# Antibody Fv designs against a putative acetyltransferase

Target, a putative acetyltransferase: MEVIHDKVNNRFVINIDGLDSFVEYSLNEKEMNLYHTYTPPQLRGKGLAEKVVLSAIEYAKENSLKVIPSCSYVAVFMQRHPEYSELLK

Starting Fv, numbered sequentially along each chain: VH: QVQLQQSGAELVKPGASVKLSCKASGYTLTDSSIQWVKQRPGQGLEWIGEIVLVDEDANYNQKFKGKATLTVDTSSSTAYMQLSSLTSEDSAVYYCANYFNFIVYWGQGTTLTVSS VL: DVVMTQTPLSLPVSLGDQASISCRSSQSLPKKRSYYGLHWYLQKPGQSPKLLIYKASNRASGVPDRFSGSGSGTDFTLKISRVEAEDLGVYFCSQLLKSYTTFGGGTKLEIK

All structures and outcomes here are computed predictions, not laboratory measurements.

Mutant 1. After heavy-chain E to D at position 56, heavy-chain N to S at position 101 and light-chain L to D at position 97, predicted affinity falls far below that of the start, which remains the working design. Heavy-chain N101 makes a backbone hydrogen bond to target Q79, and the other two original residues only graze the target. The mutant cannot be placed reliably, so the cause is unclear.

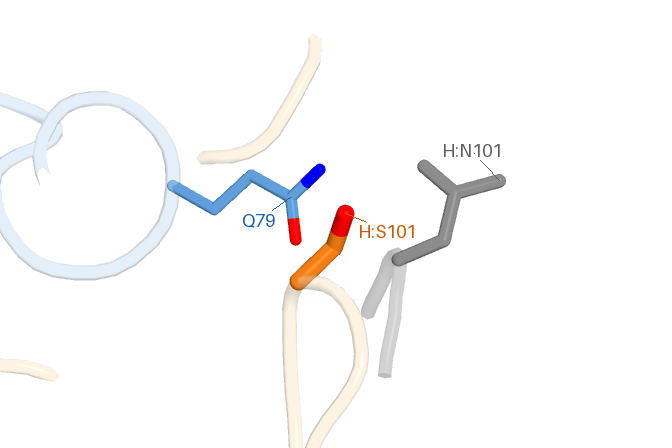
Heavy-chain N to S at position 101 by target Q79, overlaid on the earlier pose, with the old side chain gray, the new one orange and the target blue. These views use one predicted model apiece and draw its polar contacts as dashes; the text follows the consensus of the predictions, so the two can differ.

Mutant 2. With heavy-chain D to N at position 31 and N to S at position 101, predicted binding is greatly reduced. Heavy-chain D31 hydrogen-bonds to target S72 in the working design, but the mutant has no dependable pose. Serine at 101, shared with mutant 1, is a suspect, though it is not tested alone.

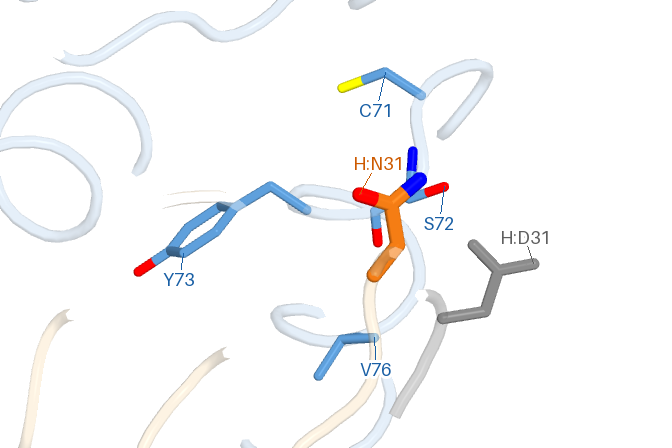
Heavy-chain D to N at position 31, overlaid on the earlier pose, with target C71, S72, Y73 and V76.

Mutant 3. Introduced together, heavy-chain D to Y at position 55, light-chain K to R at position 32 and light-chain L to F at position 97 are a predicted improvement, and this becomes the working design. In CDR-H2, the aspartate touches only target Y73. The tyrosine lies against target T37, Y38, T39, R44, A49 and Y73, hydrogen-bonds to T37, and makes a backbone bond with G45. A large ring with a polar tip seems to suit this mixed surface. Light-chain R32 bonds to the backbone of target L88, despite nearing the like-charged K66, and light-chain F97 rests on target E83. The edits share the credit.

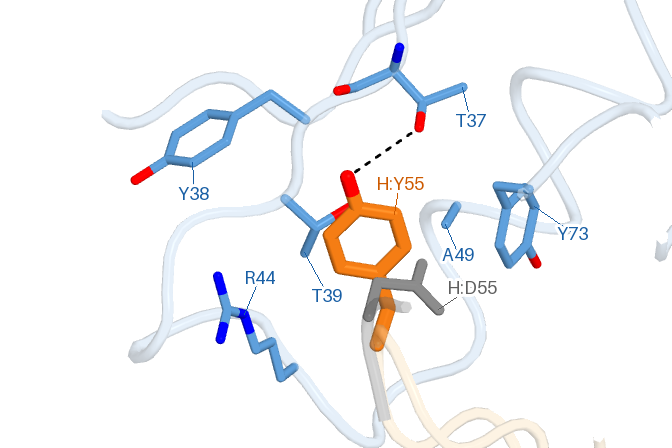
Heavy-chain D to Y at position 55, with target T37, Y38, T39, R44, A49 and Y73.

Mutant 4. After heavy-chain F to N at position 102 and light-chain L to F at position 29, the binder is expected to roughly match the working design, which stays. The edited positions largely let go of target Q79 and P82, respectively, suggesting that neither contact is essential. Light-chain R33 newly engages target S85 and may compensate.

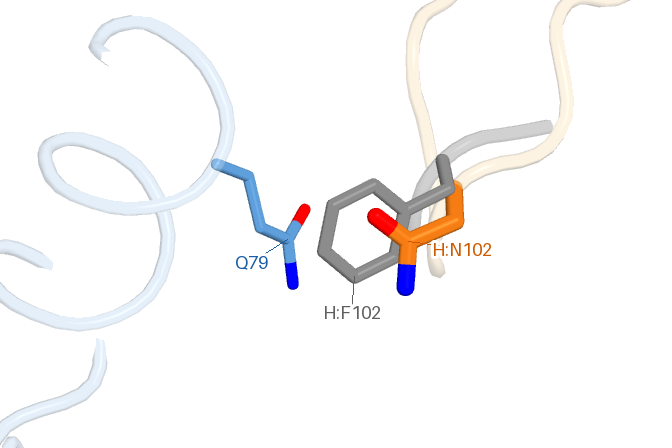
Heavy-chain F to N at position 102, with target Q79.

Mutant 5. Under light-chain R to D at position 32 and F to K at position 97, modelled binding is much worse. The aspartate in CDR-L1 sits beside target E86, where the two acids probably repel. The lysine in CDR-L3 hardly reaches target E83 despite its complementary charge, so the ring's packing is lost with no salt bridge in return.

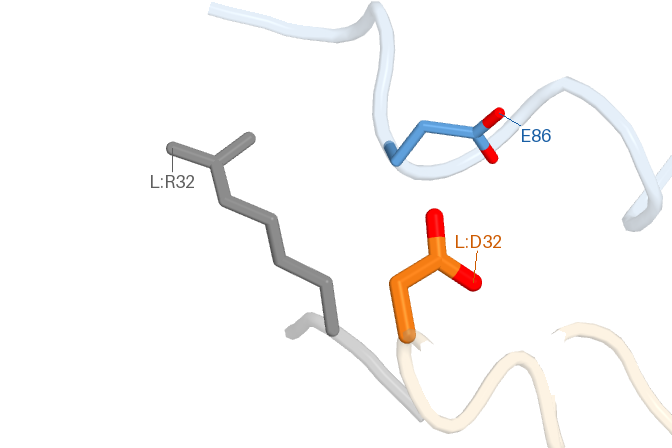
Light-chain R to D at position 32, with target E86 and the old binder overlaid on the new pose.

Mutant 6. Following light-chain P to Y at position 30 and Y to W at position 35, predicted affinity is roughly maintained, and the edits are not kept. Position 30 trades target E86 for P82 and E83, while the tryptophan loses the tyrosine's contacts with target Q79 and S85. Light-chain R32 gains a salt bridge to target E86, so gains and losses may cancel.

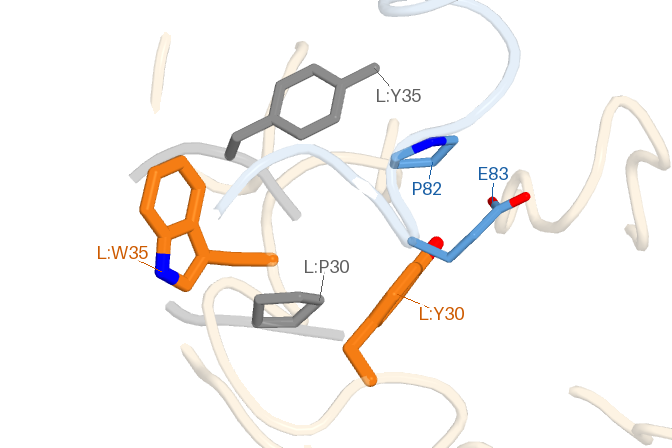
Light-chain Y to W at position 35 and P to Y at position 30, with target P82 and E83 and the old binder overlaid on the new pose.

Mutant 7. With light-chain P to R at position 30 and L to W at position 96, binding is presumably much reduced. No reliable pose emerges. Light-chain L96 normally fits against target R80 and P82, where tryptophan may be too bulky, though the arginine could also be responsible.

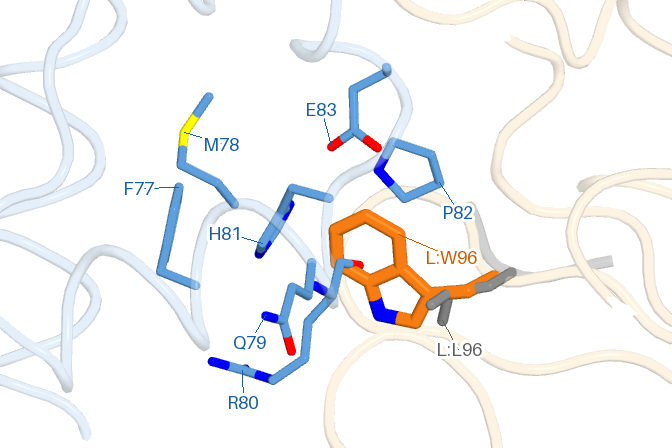
Light-chain L to W at position 96, overlaid on the earlier pose, with target F77 through E83.

Mutant 8. Together, heavy-chain Y to T at position 55 and light-chain K to R at position 31 are a predicted setback. Threonine keeps target G45, A49 and Y73 but no longer reaches T37, Y38, T39 or R44. Heavy-chain D57 also loses its bonds to target E50 and Y73, finding others nearby. Light-chain position 31 only brushes target E86 either way, so the missing ring is the likelier cause.

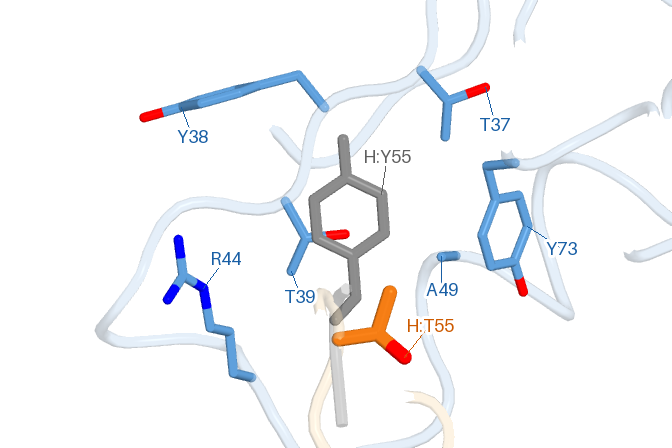
Heavy-chain Y to T at position 55, with target T37, Y38, T39, R44, A49 and Y73.

Mutant 9. After heavy-chain V to I at position 52, heavy-chain N to G at position 101 and light-chain R to S at position 33, the binder is expected to lose affinity. Isoleucine keeps target Y73 but leaves R80, while serine gains a bond to the backbone of target P82. Glycine loses the backbone bond to target Q79, perhaps by loosening CDR-H3.

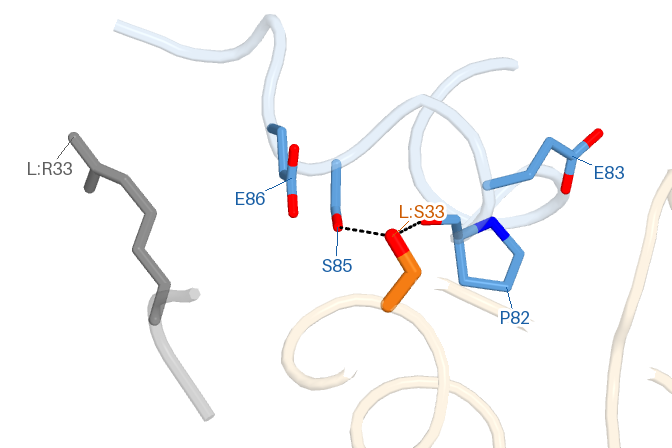
Light-chain R to S at position 33, with target P82, E83, S85 and E86 and the old binder overlaid on the new pose.

Mutant 10. Under heavy-chain Y to H at position 55, N to L at position 59 and Y to Q at position 99, predicted binding is far worse. Histidine keeps a bond to target T37 but loses R44, G45 and the T37 backbone. Leucine cannot replace the asparagine's hydrogen bond to target E50, and position 99 only skims target Q79 before and after. The lost polar contacts plausibly explain the drop.

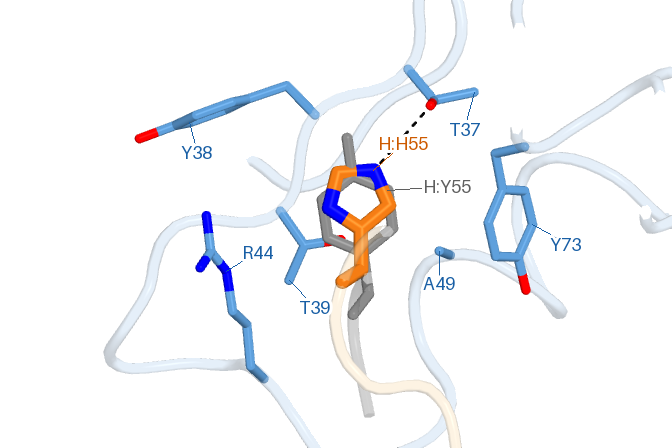
Heavy-chain Y to H at position 55, with target T37, Y38, T39, R44, A49 and Y73.

Mutant 11. Following heavy-chain E to F at position 50, heavy-chain D to M at position 57 and light-chain F to S at position 97, predicted affinity decreases sharply. The mutant has no trustworthy pose. Its nonpolar replacements can supply neither the salt bridge from heavy-chain E50 to target R80 nor the aspartate's hydrogen bonds to target Y73 and the G47 and E50 backbone. The ring against target E83 also goes, so blame cannot be apportioned.

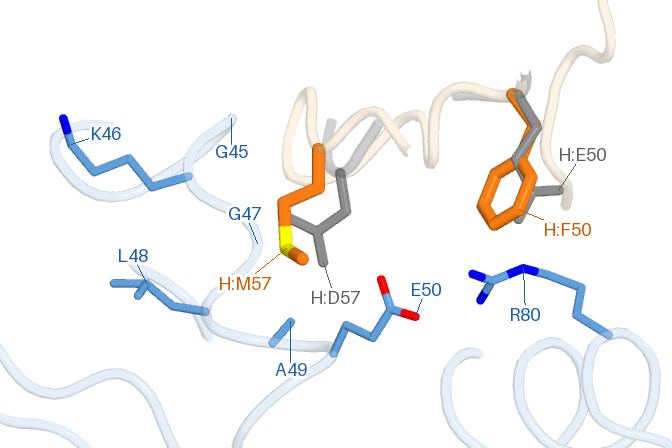
Heavy-chain D to M at position 57 and E to F at position 50, overlaid on the earlier pose, with target G45 through E50 and R80.

Mutant 12. With light-chain P to V at position 30 and G to N at position 37, modelled binding is reduced. Valine shifts from target E86 to P82 and E83, as tyrosine does in mutant 6, and position 37 still only grazes target P82. Heavy-chain N101 and F102 both lose target Q79, but the neutral mutant 4 largely does too, so the contacts leave this result unexplained.

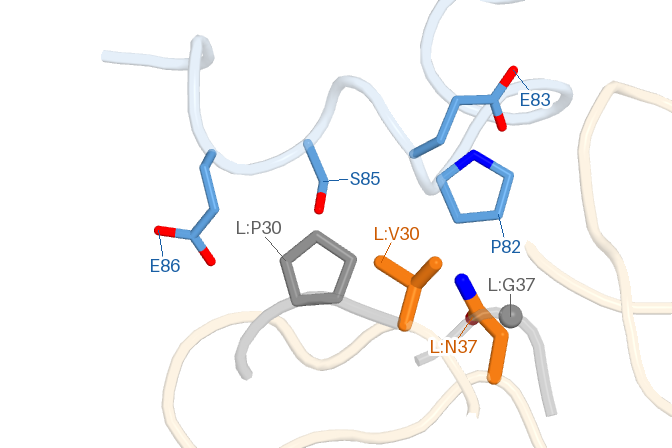
Light-chain P to V at position 30 and G to N at position 37, with target P82, E83, S85 and E86.

Mutant 13. Introduced into this binder, heavy-chain V to L at position 54 and light-chain R to S at position 33 are a computed improvement, giving a new working design. The longer leucine reaches the ring of target Y73, whereas valine only brushes R44. Serine replaces an arginine that hardly engages the target and bonds to the backbone of target P82. Light-chain R32 also gains a bond to the backbone of target S85. Either edit may contribute.

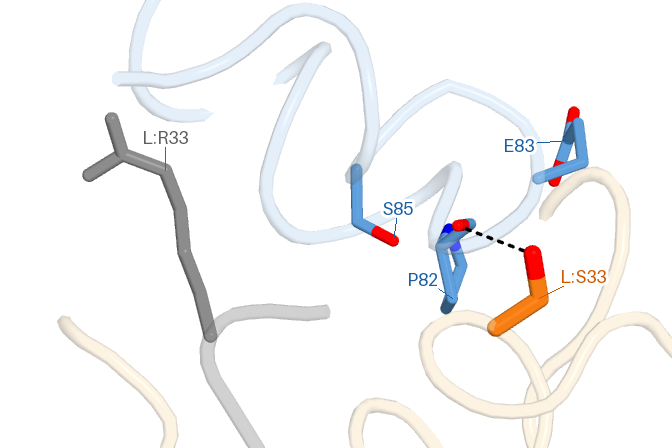
Light-chain R to S at position 33, with target P82, E83 and S85 and the old binder overlaid on the new pose.

Mutant 14. After heavy-chain V to I at position 52 and L to P at position 53, the binder is expected to gain affinity, and both edits are kept. Position 52 moves from target Y73 and R80 to Y73 and V76, a more hydrophobic pairing. Position 53 has no lasting contact either way, though proline may stiffen CDR-H2. The other two edits of mutant 9 have now each appeared in an improved design, casting suspicion on its glycine.

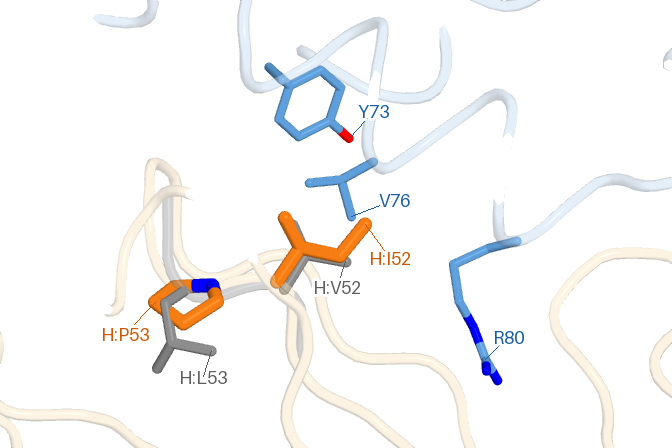
Heavy-chain V to I at position 52 and L to P at position 53, with target Y73, V76 and R80.

Mutant 15. Under heavy-chain I to L at position 52 and F to Y at position 102, predicted binding is better, and this becomes the working design. Leucine covers the same target Y73 and V76, while the new tyrosine loses contact with target Q79. Elsewhere, heavy-chain Y55 gains a bond to the target Y38 backbone and light-chain T101 gains one to target R80, although light-chain S33 loses its bond to target P82. The benefit may be indirect.

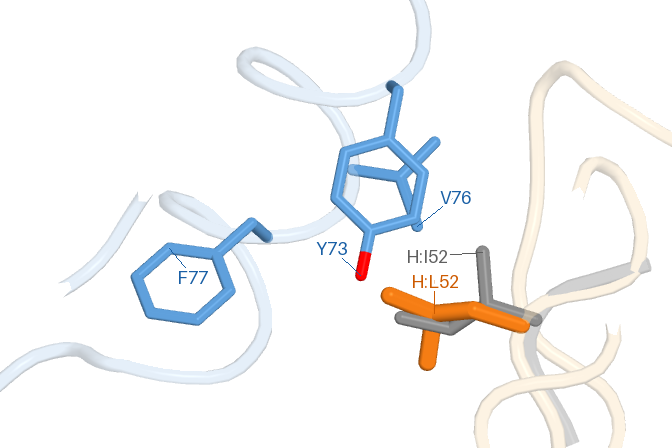
Heavy-chain I to L at position 52, with target Y73, V76 and F77.

Mutant 16. Following heavy-chain Y to V at position 55 and light-chain F to L at position 97, predicted affinity decreases steeply. Leucine still rests on target E83. Valine, like threonine earlier, retains only target G45, A49 and Y73, and heavy-chain D57 again loses its bonds to target E50 and Y73. The tyrosine probably both fills this site and positions its loop.

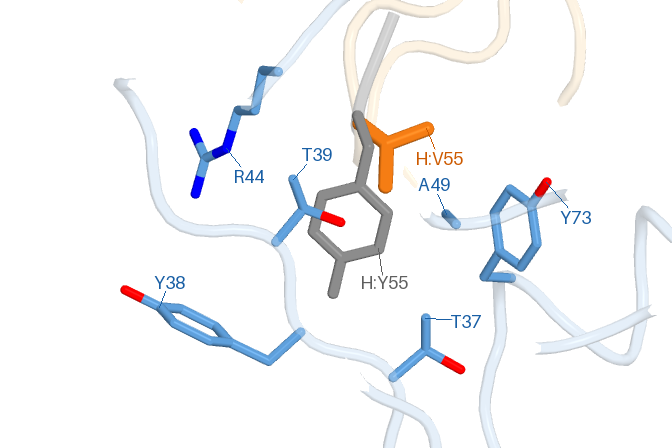
Heavy-chain Y to V at position 55, with target T37, Y38, T39, R44, A49 and Y73.

Mutant 17. With heavy-chain T to S at position 30 and light-chain G to L at position 37, binding is presumably far weaker. No reliable pose is found. The threonine only skims target S72 and V76, and the glycine target P82, so direct contacts explain little. Both substitutions tried at light-chain position 37 accompany losses, hinting that there is little room or that the loop needs glycine.

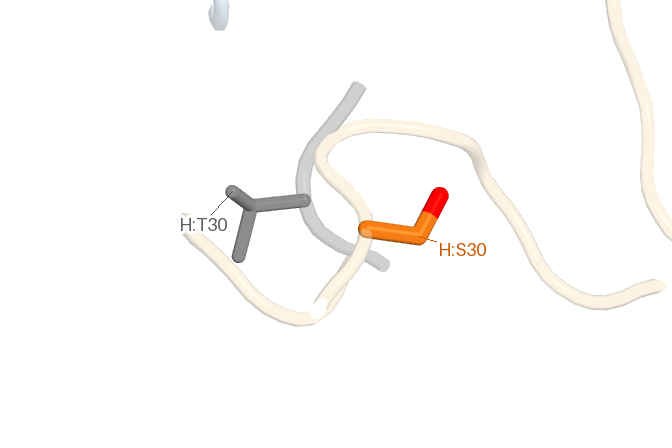
Heavy-chain T to S at position 30, overlaid on the earlier pose, with no target residue near enough to draw.

Mutant 15 is the best design overall, with a confidently modelled interface and predicted binding far better than the start. It carries the new heavy-chain L52, P53, L54, Y55 and Y102 and light-chain R32, S33 and F97.

Final sequence: VH: QVQLQQSGAELVKPGASVKLSCKASGYTLTDSSIQWVKQRPGQGLEWIGEILPLYEDANYNQKFKGKATLTVDTSSSTAYMQLSSLTSEDSAVYYCANYFNYIVYWGQGTTLTVSS VL: DVVMTQTPLSLPVSLGDQASISCRSSQSLPKRSSYYGLHWYLQKPGQSPKLLIYKASNRASGVPDRFSGSGSGTDFTLKISRVEAEDLGVYFCSQLFKSYTTFGGGTKLEIK

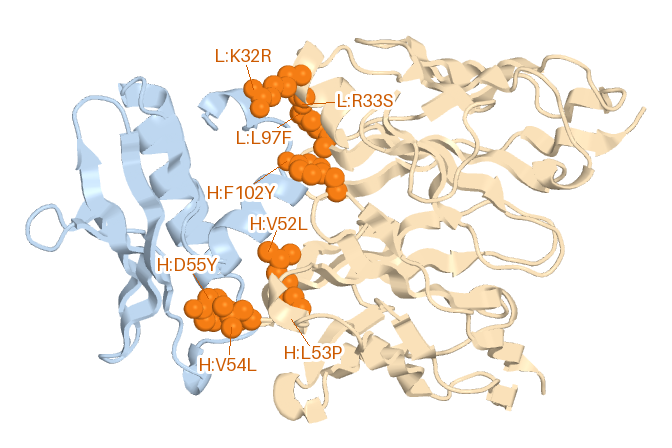
The final complex, with the target pale blue, the binder pale orange and side chains that differ from the start as orange spheres.

Against this target, the predictions favor a CDR-H2 with tyrosine at heavy-chain 55, spanning target T37 to T39, R44, A49 and Y73, and leucines at heavy-chain 52 and 54 covering target Y73 and V76. They also favor keeping the polar partners: heavy-chain E50 for target R80, heavy-chain D57 and N59 for the region around target E50, and heavy-chain N101 for target Q79.

On the light chain, they favor arginine at 32 beside target E86, leucine at 96 against target R80 and P82, and phenylalanine at 97 on target E83. Light-chain K98, S99 and T101 add hydrogen bonds to target E83 and R80.

The predictions disfavor smaller residues at heavy-chain 55 or 101, nonpolar replacements for the polar partners, an acid at light-chain 32, and added bulk at light-chain 37 or 96. Every mutant combines edits, so each single-position preference is an inference.